A single aspartate stands out on the target's helical surface. It lies at the edge of a patch of leucine, isoleucine and alanine side chains, offering a negative charge beside otherwise oily ground. The target is a DUF721 domain-containing protein from Gammaproteobacteria, and the binder is a nanobody.

Target sequence: MRNNSGLTPINYCFDSKDNNLPRILKHAAYLRELDRKFQSKLPLALRGLCSIANIRENLLVVICYSQLEASKVRMHSRVILQIIQQDFKITAKKLKIIIESS

Starting nanobody: QVQLVESGGGLVQPGGSLRLSCAASGSISSDSFMGWYRQAPGKQRELVAHIIIGGIKIYADSVKGRFTISRDNAKNTVYLQMNSLKPEDTAVYYCNEVDYLRLLLILRGLRQGLSWGQGTQVTVSS

Co-folded model of the target and the binder:
């Protein structure tokens, strides 16, 4: 699948000499690692249903790829928030779910 | 719904200058990156310049020192001043807006890329 749709390359030619975007790249790397560890702490029934999209003050943002997955994640939001708070010591009291339809 | 309109392209001789404009017609998040991309015939679209909140500017190596991006927040408009133009700068130039979360998701491979408008043609030739 290519050209004028989804996964087409924006050539992100982030030059290593430009220090203007190191924060977003570092944050992306942090979230990737956090999500990997988070999945291992989830109950098996919830694993893979969402990915951590971002963490902001008091807010955990996750992304799902179907309404069914989002509904299951929403039903278990308390467990998800407990894990992020207790096992990762992250202060997030609200969960926001983004549904990405390919 | 934000609509972006590119303008200011044209035909110019090598060494000349052009100023591109990208006017937004809707609300733009304070967390948004606005910037310019270009696509030459037969090539993939590439980043030219971005500007983010706080005035941080990012340029592709091929245009650094020749192009300057700027933003007028009162007019919701981003400009690309292009000086010392070369034939290899010939391309359709596109403006786009991407909020911080969307760019983060794209970089992580969790979301597909951007949609594009019509762009504005820049042609540098003798």

Every structure and binding outcome here is a computed prediction, not a measurement. Residues are numbered sequentially along each chain, not by an antibody scheme.

That aspartate, Asp35, starts out paired with Arg108 in the nanobody's third binding loop, CDR3. Leucines from the same loop rest against target residues including Ile24, Leu25, Ala28 and Ala53. Each candidate is made from the best design so far, the reference, and compared with it.

## Candidate 1: R111P

Problem: What happens when proline replaces a CDR3 arginine?

Solution: Predicted binding is greatly improved, and R111P enters the reference. The arginine's salt bridge to target Glu100 gives way to packing against target Asn4 and Tyr65, with a backbone hydrogen bond to Tyr65. The nanobody shifts, bringing its framework residues Tyr37 and Arg45 onto target Leu7. This new seating probably outweighs the lost charge pair.

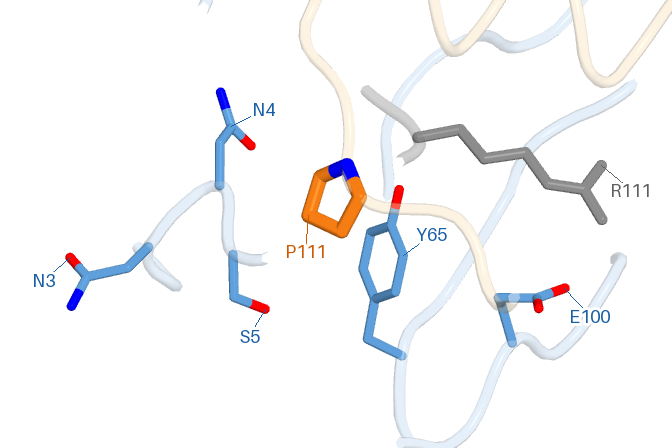
R111P, with the old side chain gray, the new one orange, and target residues including Asn4, Tyr65 and Glu100 blue. Only one of the repeated predictions is pictured each time, with dashes for its possible hydrogen bonds; a bond that most other predictions lack is treated as absent in the text.

## Candidate 2: G113E

Problem: Can a CDR3 glycine become glutamate?

Solution: The modelled interface deteriorates sharply. The glycine's backbone hydrogen-bonds to target Glu100, whereas the variant cannot be placed reliably. Lost flexibility or charge repulsion may be responsible in this reference.

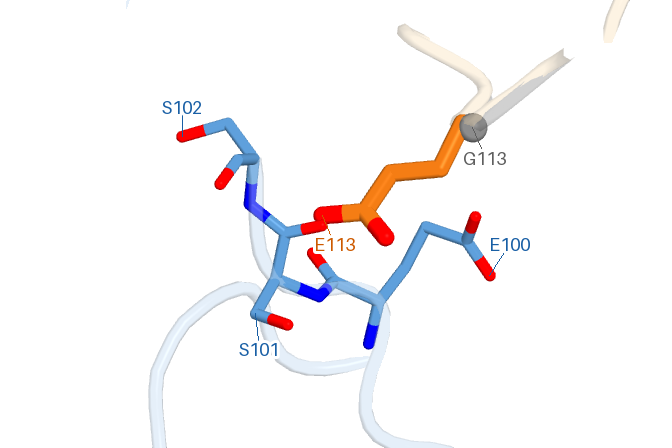
G113E laid onto the reference pose, near target Glu100, Ser101 and Ser102.

## Candidate 3: L101G

Problem: What if the binder's Leu101 gives up its side chain?

Solution: Predicted affinity falls steeply, and no dependable binding arrangement emerges. The leucine covers target Ala53. Glycine removes that nonpolar cover and may also loosen CDR3.

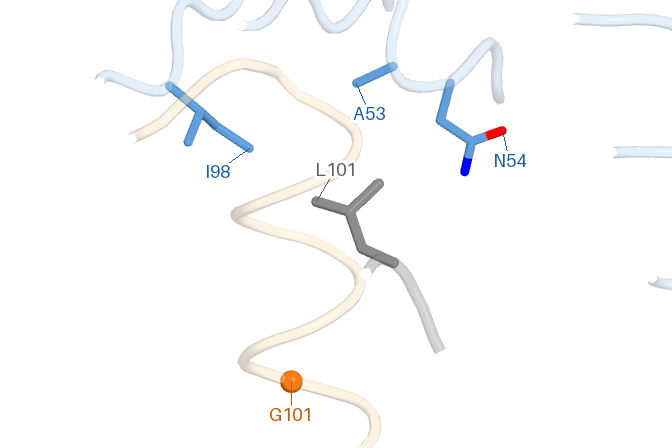
L101G overlaid on the reference pose, with target Ala53, Asn54 and Ile98.

## Candidate 4: I56P

Problem: How does proline fare in place of an isoleucine in the second loop, CDR2?

Solution: Predicted binding is essentially unchanged, so the reference stays. Isoleucine touches target Pro22, while proline makes no lasting contact, suggesting that this touch contributes little.

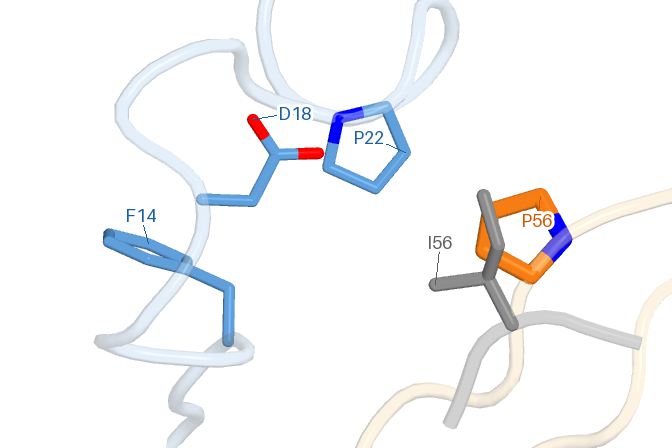
I56P beside target Phe14, Asp18 and Pro22.

## Candidate 5: L107Y

Problem: Does an aromatic ring suit CDR3 position 107?

Solution: The candidate is about level by the score and is not kept. Tyrosine meets the same target residues as leucine (Tyr12, Ile24 and Leu25) and adds a backbone hydrogen bond to target Arg32. Either large side chain seems able to cover this patch.

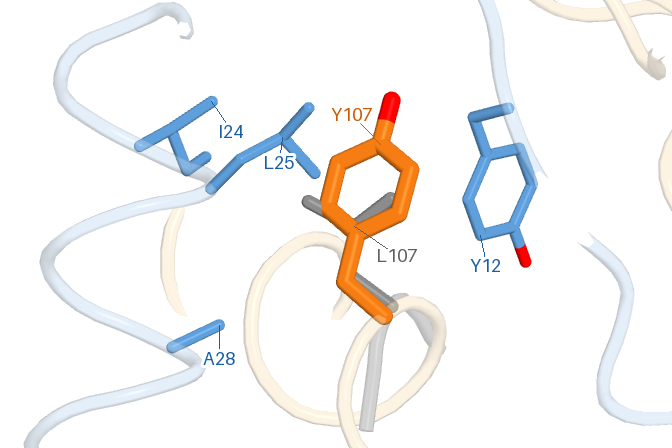
L107Y among target Tyr12, Ile24, Leu25 and Ala28.

## Candidate 6: L105V and I106R

Problem: What comes of shortening one CDR3 side chain and charging its neighbour?

Solution: Predicted binding is greatly reduced, with no trustworthy placement. In the reference, binder Leu105 contacts target Ala53 and Ile63, and binder Ile106 contacts target Leu7. Valine may fall short, or arginine may suit its oily surroundings poorly; the pair leaves this unresolved.

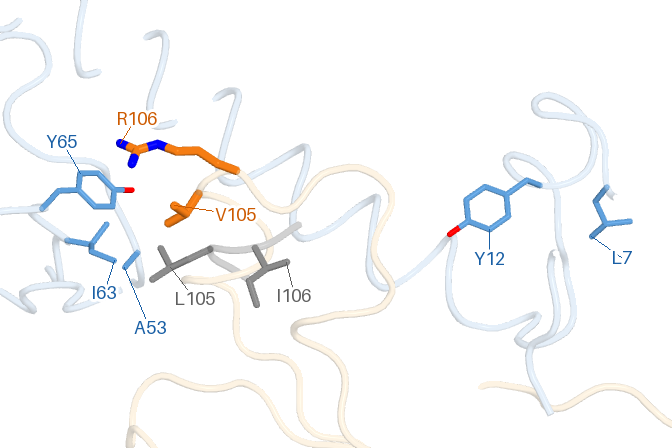
L105V and I106R, with target residues including Leu7, Ala53 and Ile63.

## Candidate 7: I51V and I52S

Problem: What if two CDR2 isoleucines shrink to valine and serine?

Solution: The modelled interface improves, and both substitutions are carried forward. Binder Ile52 only grazes target Pro22 and Ile24, and neither new residue holds a contact. Elsewhere, binder Lys57 reaches target Asp15 and binder Leu107 reaches target Ala28. The benefit looks indirect and cannot be assigned to either substitution alone.

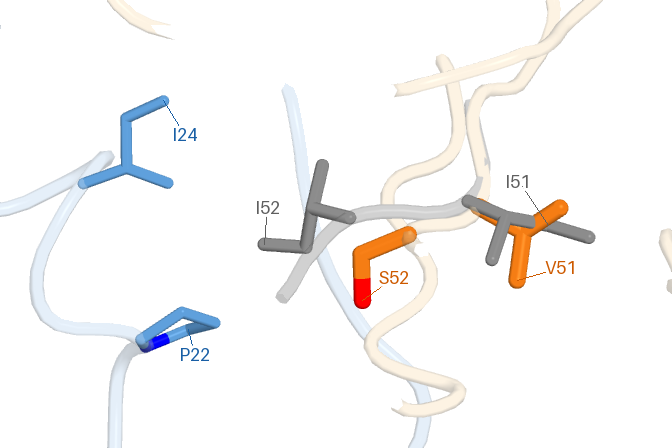
I51V and I52S, shown with target Pro22 and Ile24.

## Candidate 8: Y100E

Problem: Can glutamate stand in for the binder's Tyr100 in CDR3?

Solution: Predicted affinity holds about steady, and the reference keeps tyrosine. Both side chains lie against target Ile24, although binder Leu107 loses its contact there. The ring appears dispensable in this pose.

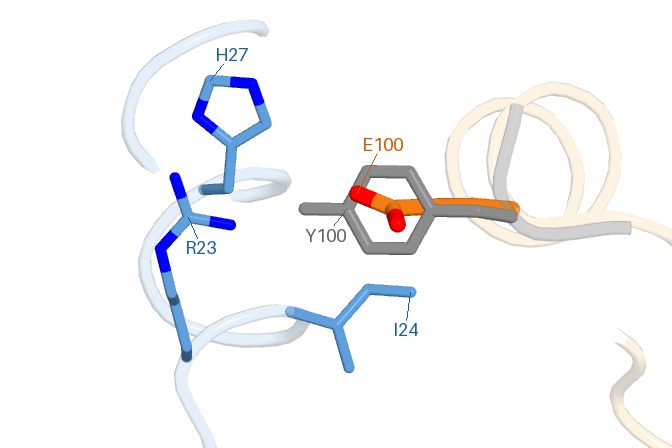
Y100E next to target Arg23, Ile24 and His27.

## Candidate 9: R108Y and L110M

Problem: How does CDR3 respond to tyrosine at 108 and methionine at 110?

Solution: The candidate is far inferior by the score and has no convincing pose. Binder Arg108 pairs with target Asp35, hydrogen-bonds to the backbone of target Ile52 and lies along the helix. Binder Leu110 only brushes target Ser51 and Tyr65. Losing the arginine is the likelier cause, since tyrosine cannot replace its charge, but that change is not tested alone.

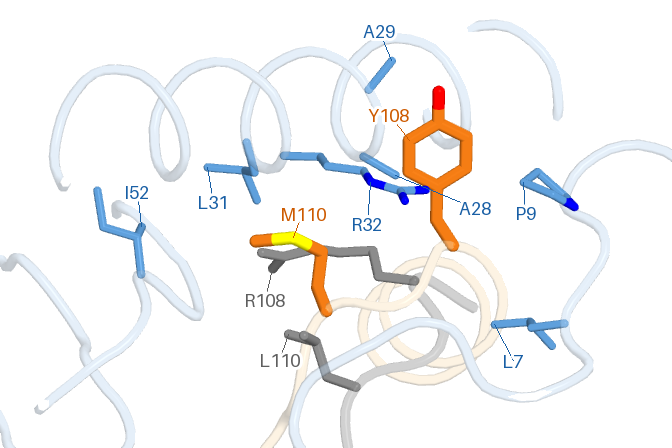
R108Y and L110M, with target residues including Ala28, Leu31, Arg32 and Ile52.

## Candidate 10: L105F

Problem: What does phenylalanine do at CDR3 position 105?

Solution: Predicted binding is roughly unchanged, and leucine stays. The ring keeps the contacts with target Ala53 and Ile63, while others come and go elsewhere. There seems to be room for more nonpolar bulk, but no reward for it.

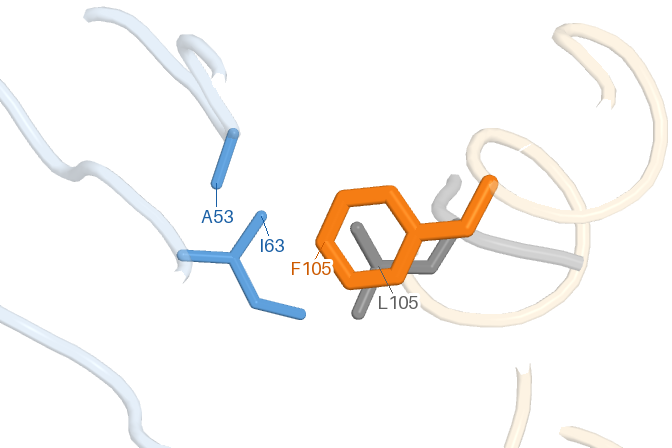
L105F against target Ala53 and Ile63.

## Candidate 11: Y59R and P111E

Problem: What follows from an arginine in CDR2 together with a glutamate in CDR3?

Solution: The modelled interface is about as good as before, so neither is adopted. Binder Arg59 keeps tyrosine's backbone hydrogen bond to target Cys13 and adds a salt bridge to target Asp15. Binder Glu111 loses proline's contacts with target Tyr65 and approaches the like-charged target Glu100. A gain and a cost may be cancelling.

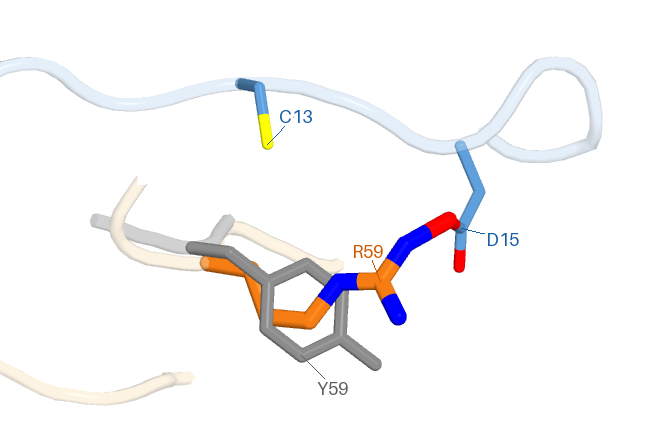
Y59R with target Cys13 and Asp15.

## Candidate 12: G113E

Problem: How does glutamate at CDR3 position 113 fare in the present reference?

Solution: Predicted affinity rises sharply, making this the new reference. Binder Glu113 retains the backbone hydrogen bond to target Glu100 despite their like charges. It also hydrogen-bonds to target Asn4 and contacts target Gly6 and Ser102. The pose shifts, and the framework's Tyr37 and Gln44 engage the target's Pro9 to Asn11 stretch.

Only I51V and I52S distinguish this sequence from candidate 2. Those CDR2 changes apparently make accessible an arrangement in which glutamate is useful.

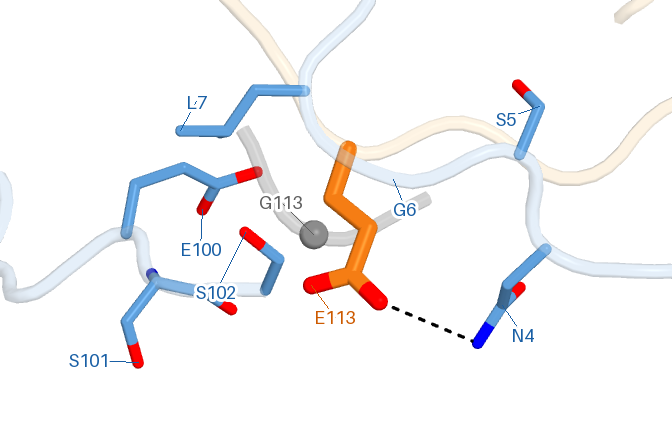
G113E among target residues including Asn4, Gly6, Glu100 and Ser102.

## Candidate 13: Y100W

Problem: What does a larger ring do at the binder's position 100?

Solution: Predicted binding is reduced. Tryptophan keeps the contact with target Ile24 and adds target His27, but binder Gln44, Arg45 and Leu101 lose contacts with target Pro9, Ile10 and Ala53, respectively. Accommodating the ring may cost more than it gains.

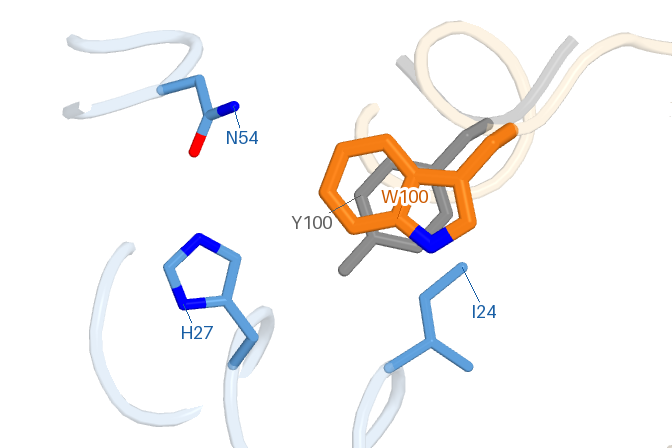
Y100W near target Ile24, His27 and Asn54.

## Candidate 14: R102Q

Problem: Can neutral glutamine replace Arg102 in CDR3?

Solution: The modelled interface deteriorates. Arginine forms a salt bridge with target Glu100, while glutamine finds no steady partner. The positive charge may also ease the repulsion between target Glu100 and binder Glu113.

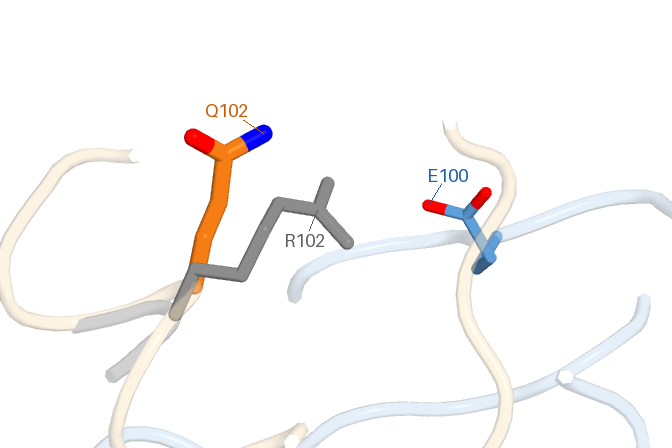
R102Q and target Glu100.

## Candidate 15: Y100E and R102Q

Problem: What happens when these two CDR3 substitutions are combined?

Solution: Predicted affinity falls a long way. The new glutamate still touches target Ile24, but the salt bridge from binder position 102 is gone, and the framework slides back toward target Leu7. The drop exceeds that for R102Q alone, so Y100E appears costly here, perhaps because it adds negative charge to a loop already losing a positive one.

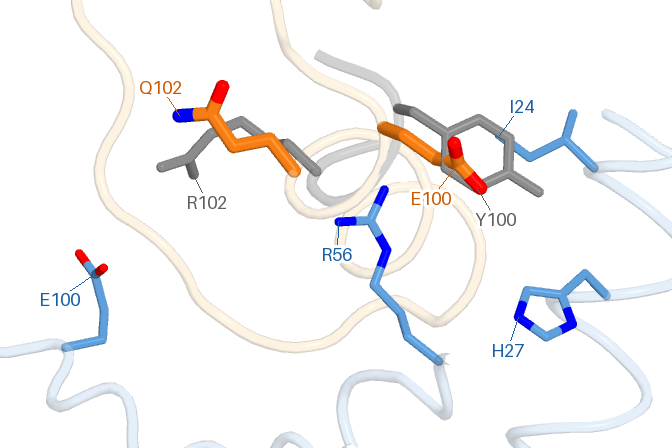
Y100E and R102Q, with target Ile24, His27, Arg56 and Glu100.

## Candidate 16: L103M and L104Q

Problem: Can methionine and glutamine take over from adjacent CDR3 leucines?

Solution: The result is far inferior by the score, and its placement is uncertain. Both leucines touch target Ile24, and binder Leu104 also spans target His27, Ala28 and Leu31. A polar amide on this largely nonpolar face is a plausible cause, although methionine may contribute.

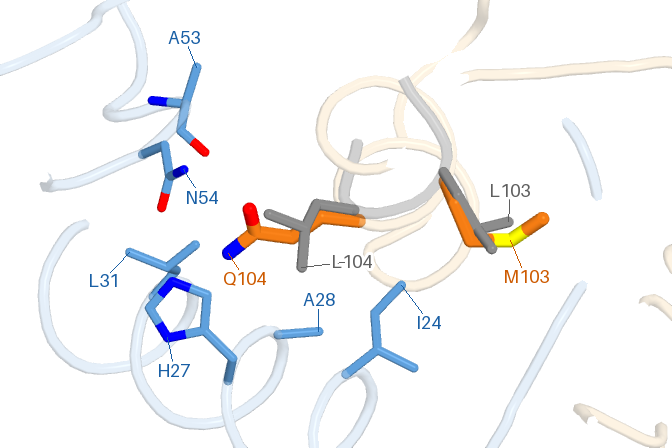
L103M and L104Q laid onto the reference pose, with target residues including Ile24, His27, Ala28 and Leu31.

## Candidate 17: Y59F and L107A

Problem: What if CDR2 loses a hydroxyl while a CDR3 leucine becomes alanine?

Solution: Predicted binding is strongly reduced, and the nanobody moves. Alanine gives up leucine's packing against target Tyr12, Ile24, Leu25 and Ala28, making only a backbone hydrogen bond to target Arg32. Binder position 59 switches its backbone hydrogen bond from target Tyr12 to Asn19. The lost bulk probably matters more, though neither substitution is isolated.

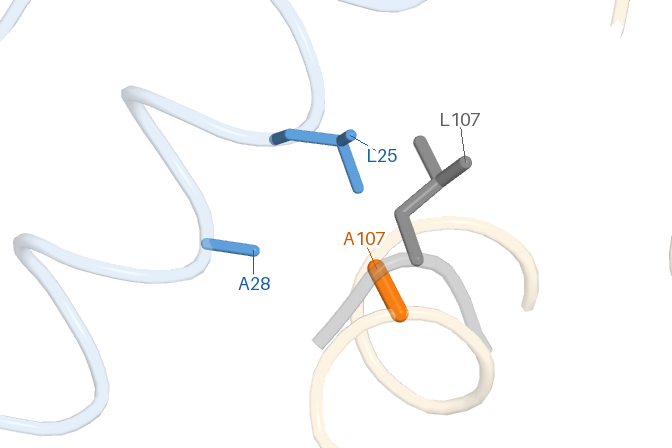
L107A near target Leu25 and Ala28, with the old binder laid onto the new pose.

## Candidate 18: L104E

Problem: How does a negative charge fare at CDR3 position 104?

Solution: The modelled interface deteriorates greatly. Glutamate gains a salt bridge to target Arg32 and touches target Leu25 and Ala28, but leaves target Ile24, His27 and Leu31. Binder Leu101 and Leu105 lose contacts too. One charge pair seems poor compensation for so much nonpolar packing.

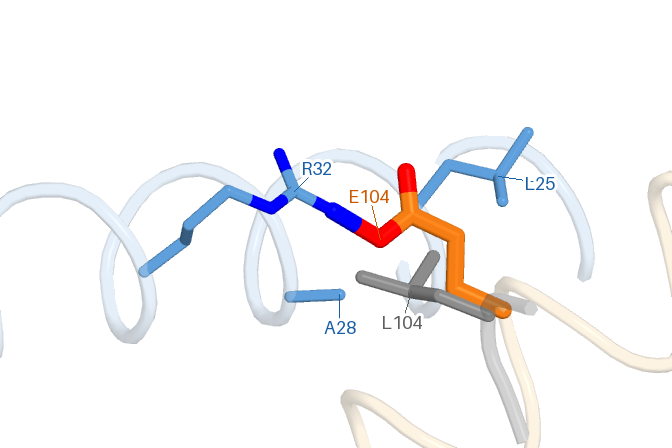
L104E with target Leu25, Ala28 and Arg32, the old binder overlaid on the new pose.

## Candidate 19: Y100F and L105G

Problem: What do phenylalanine at 100 and glycine at 105 do to CDR3?

Solution: Predicted affinity falls heavily, and no reliable complex is found. Phenylalanine removes only a hydroxyl from the ring touching target Ile24, while glycine removes the whole side chain covering target Ala53 and Ile63. Glycine is therefore the stronger suspect, though the pair cannot prove it.

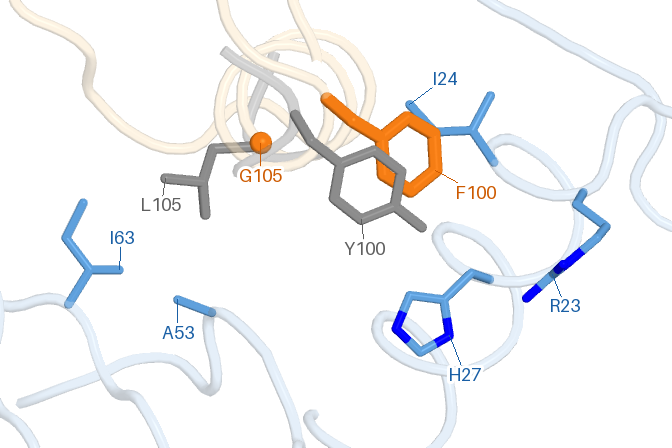
Y100F and L105G laid onto the reference pose, with target residues including Ile24, Ala53 and Ile63.

## What this target wants

The best design is candidate 12, which carries I51V, I52S, R111P and G113E. It is far superior to the start by the score, and its interface is predicted with confidence.

Final nanobody: QVQLVESGGGLVQPGGSLRLSCAASGSISSDSFMGWYRQAPGKQRELVAHVSIGGIKIYADSVKGRFTISRDNAKNTVYLQMNSLKPEDTAVYYCNEVDYLRLLLILRGLPQELSWGQGTQVTVSS

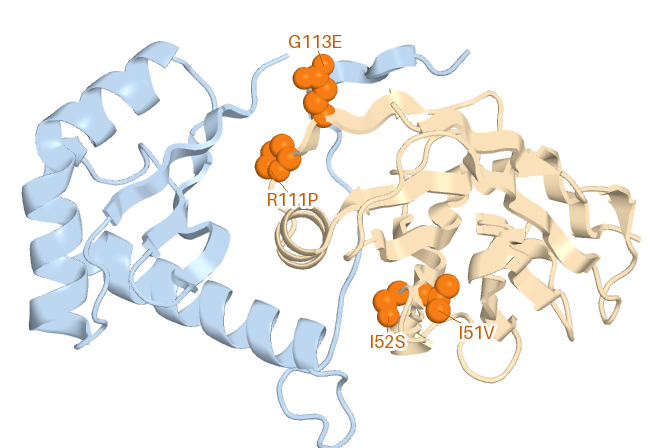
The final complex, with the target pale blue, the binder pale orange and side chains that differ from the start as orange spheres.

The predictions favor a hydrophobic CDR3 core: binder Leu103, Leu104 and Leu107 against the target helix bearing Ile24, and binder Leu101 and Leu105 over target Ala53. Aromatic rings are tolerated at 105 and 107 in the references tested. Around this core, they favor binder Arg108 facing target Asp35 and binder Arg102 facing target Glu100.

They also favor binder Pro111 against target Tyr65, and binder Glu113 near target Asn4 when the smaller Val51 and Ser52 are present in CDR2. In that arrangement, the framework lies along the target's N-terminal segment and forms backbone hydrogen bonds with it.

The changes to avoid, by these predictions, are stripping the core leucines down to glycine or alanine, making binder position 104 polar, removing either salt-bridging arginine, and placing tryptophan at binder position 100. A new contact is worth having only if the rest of the modelled interface can afford it.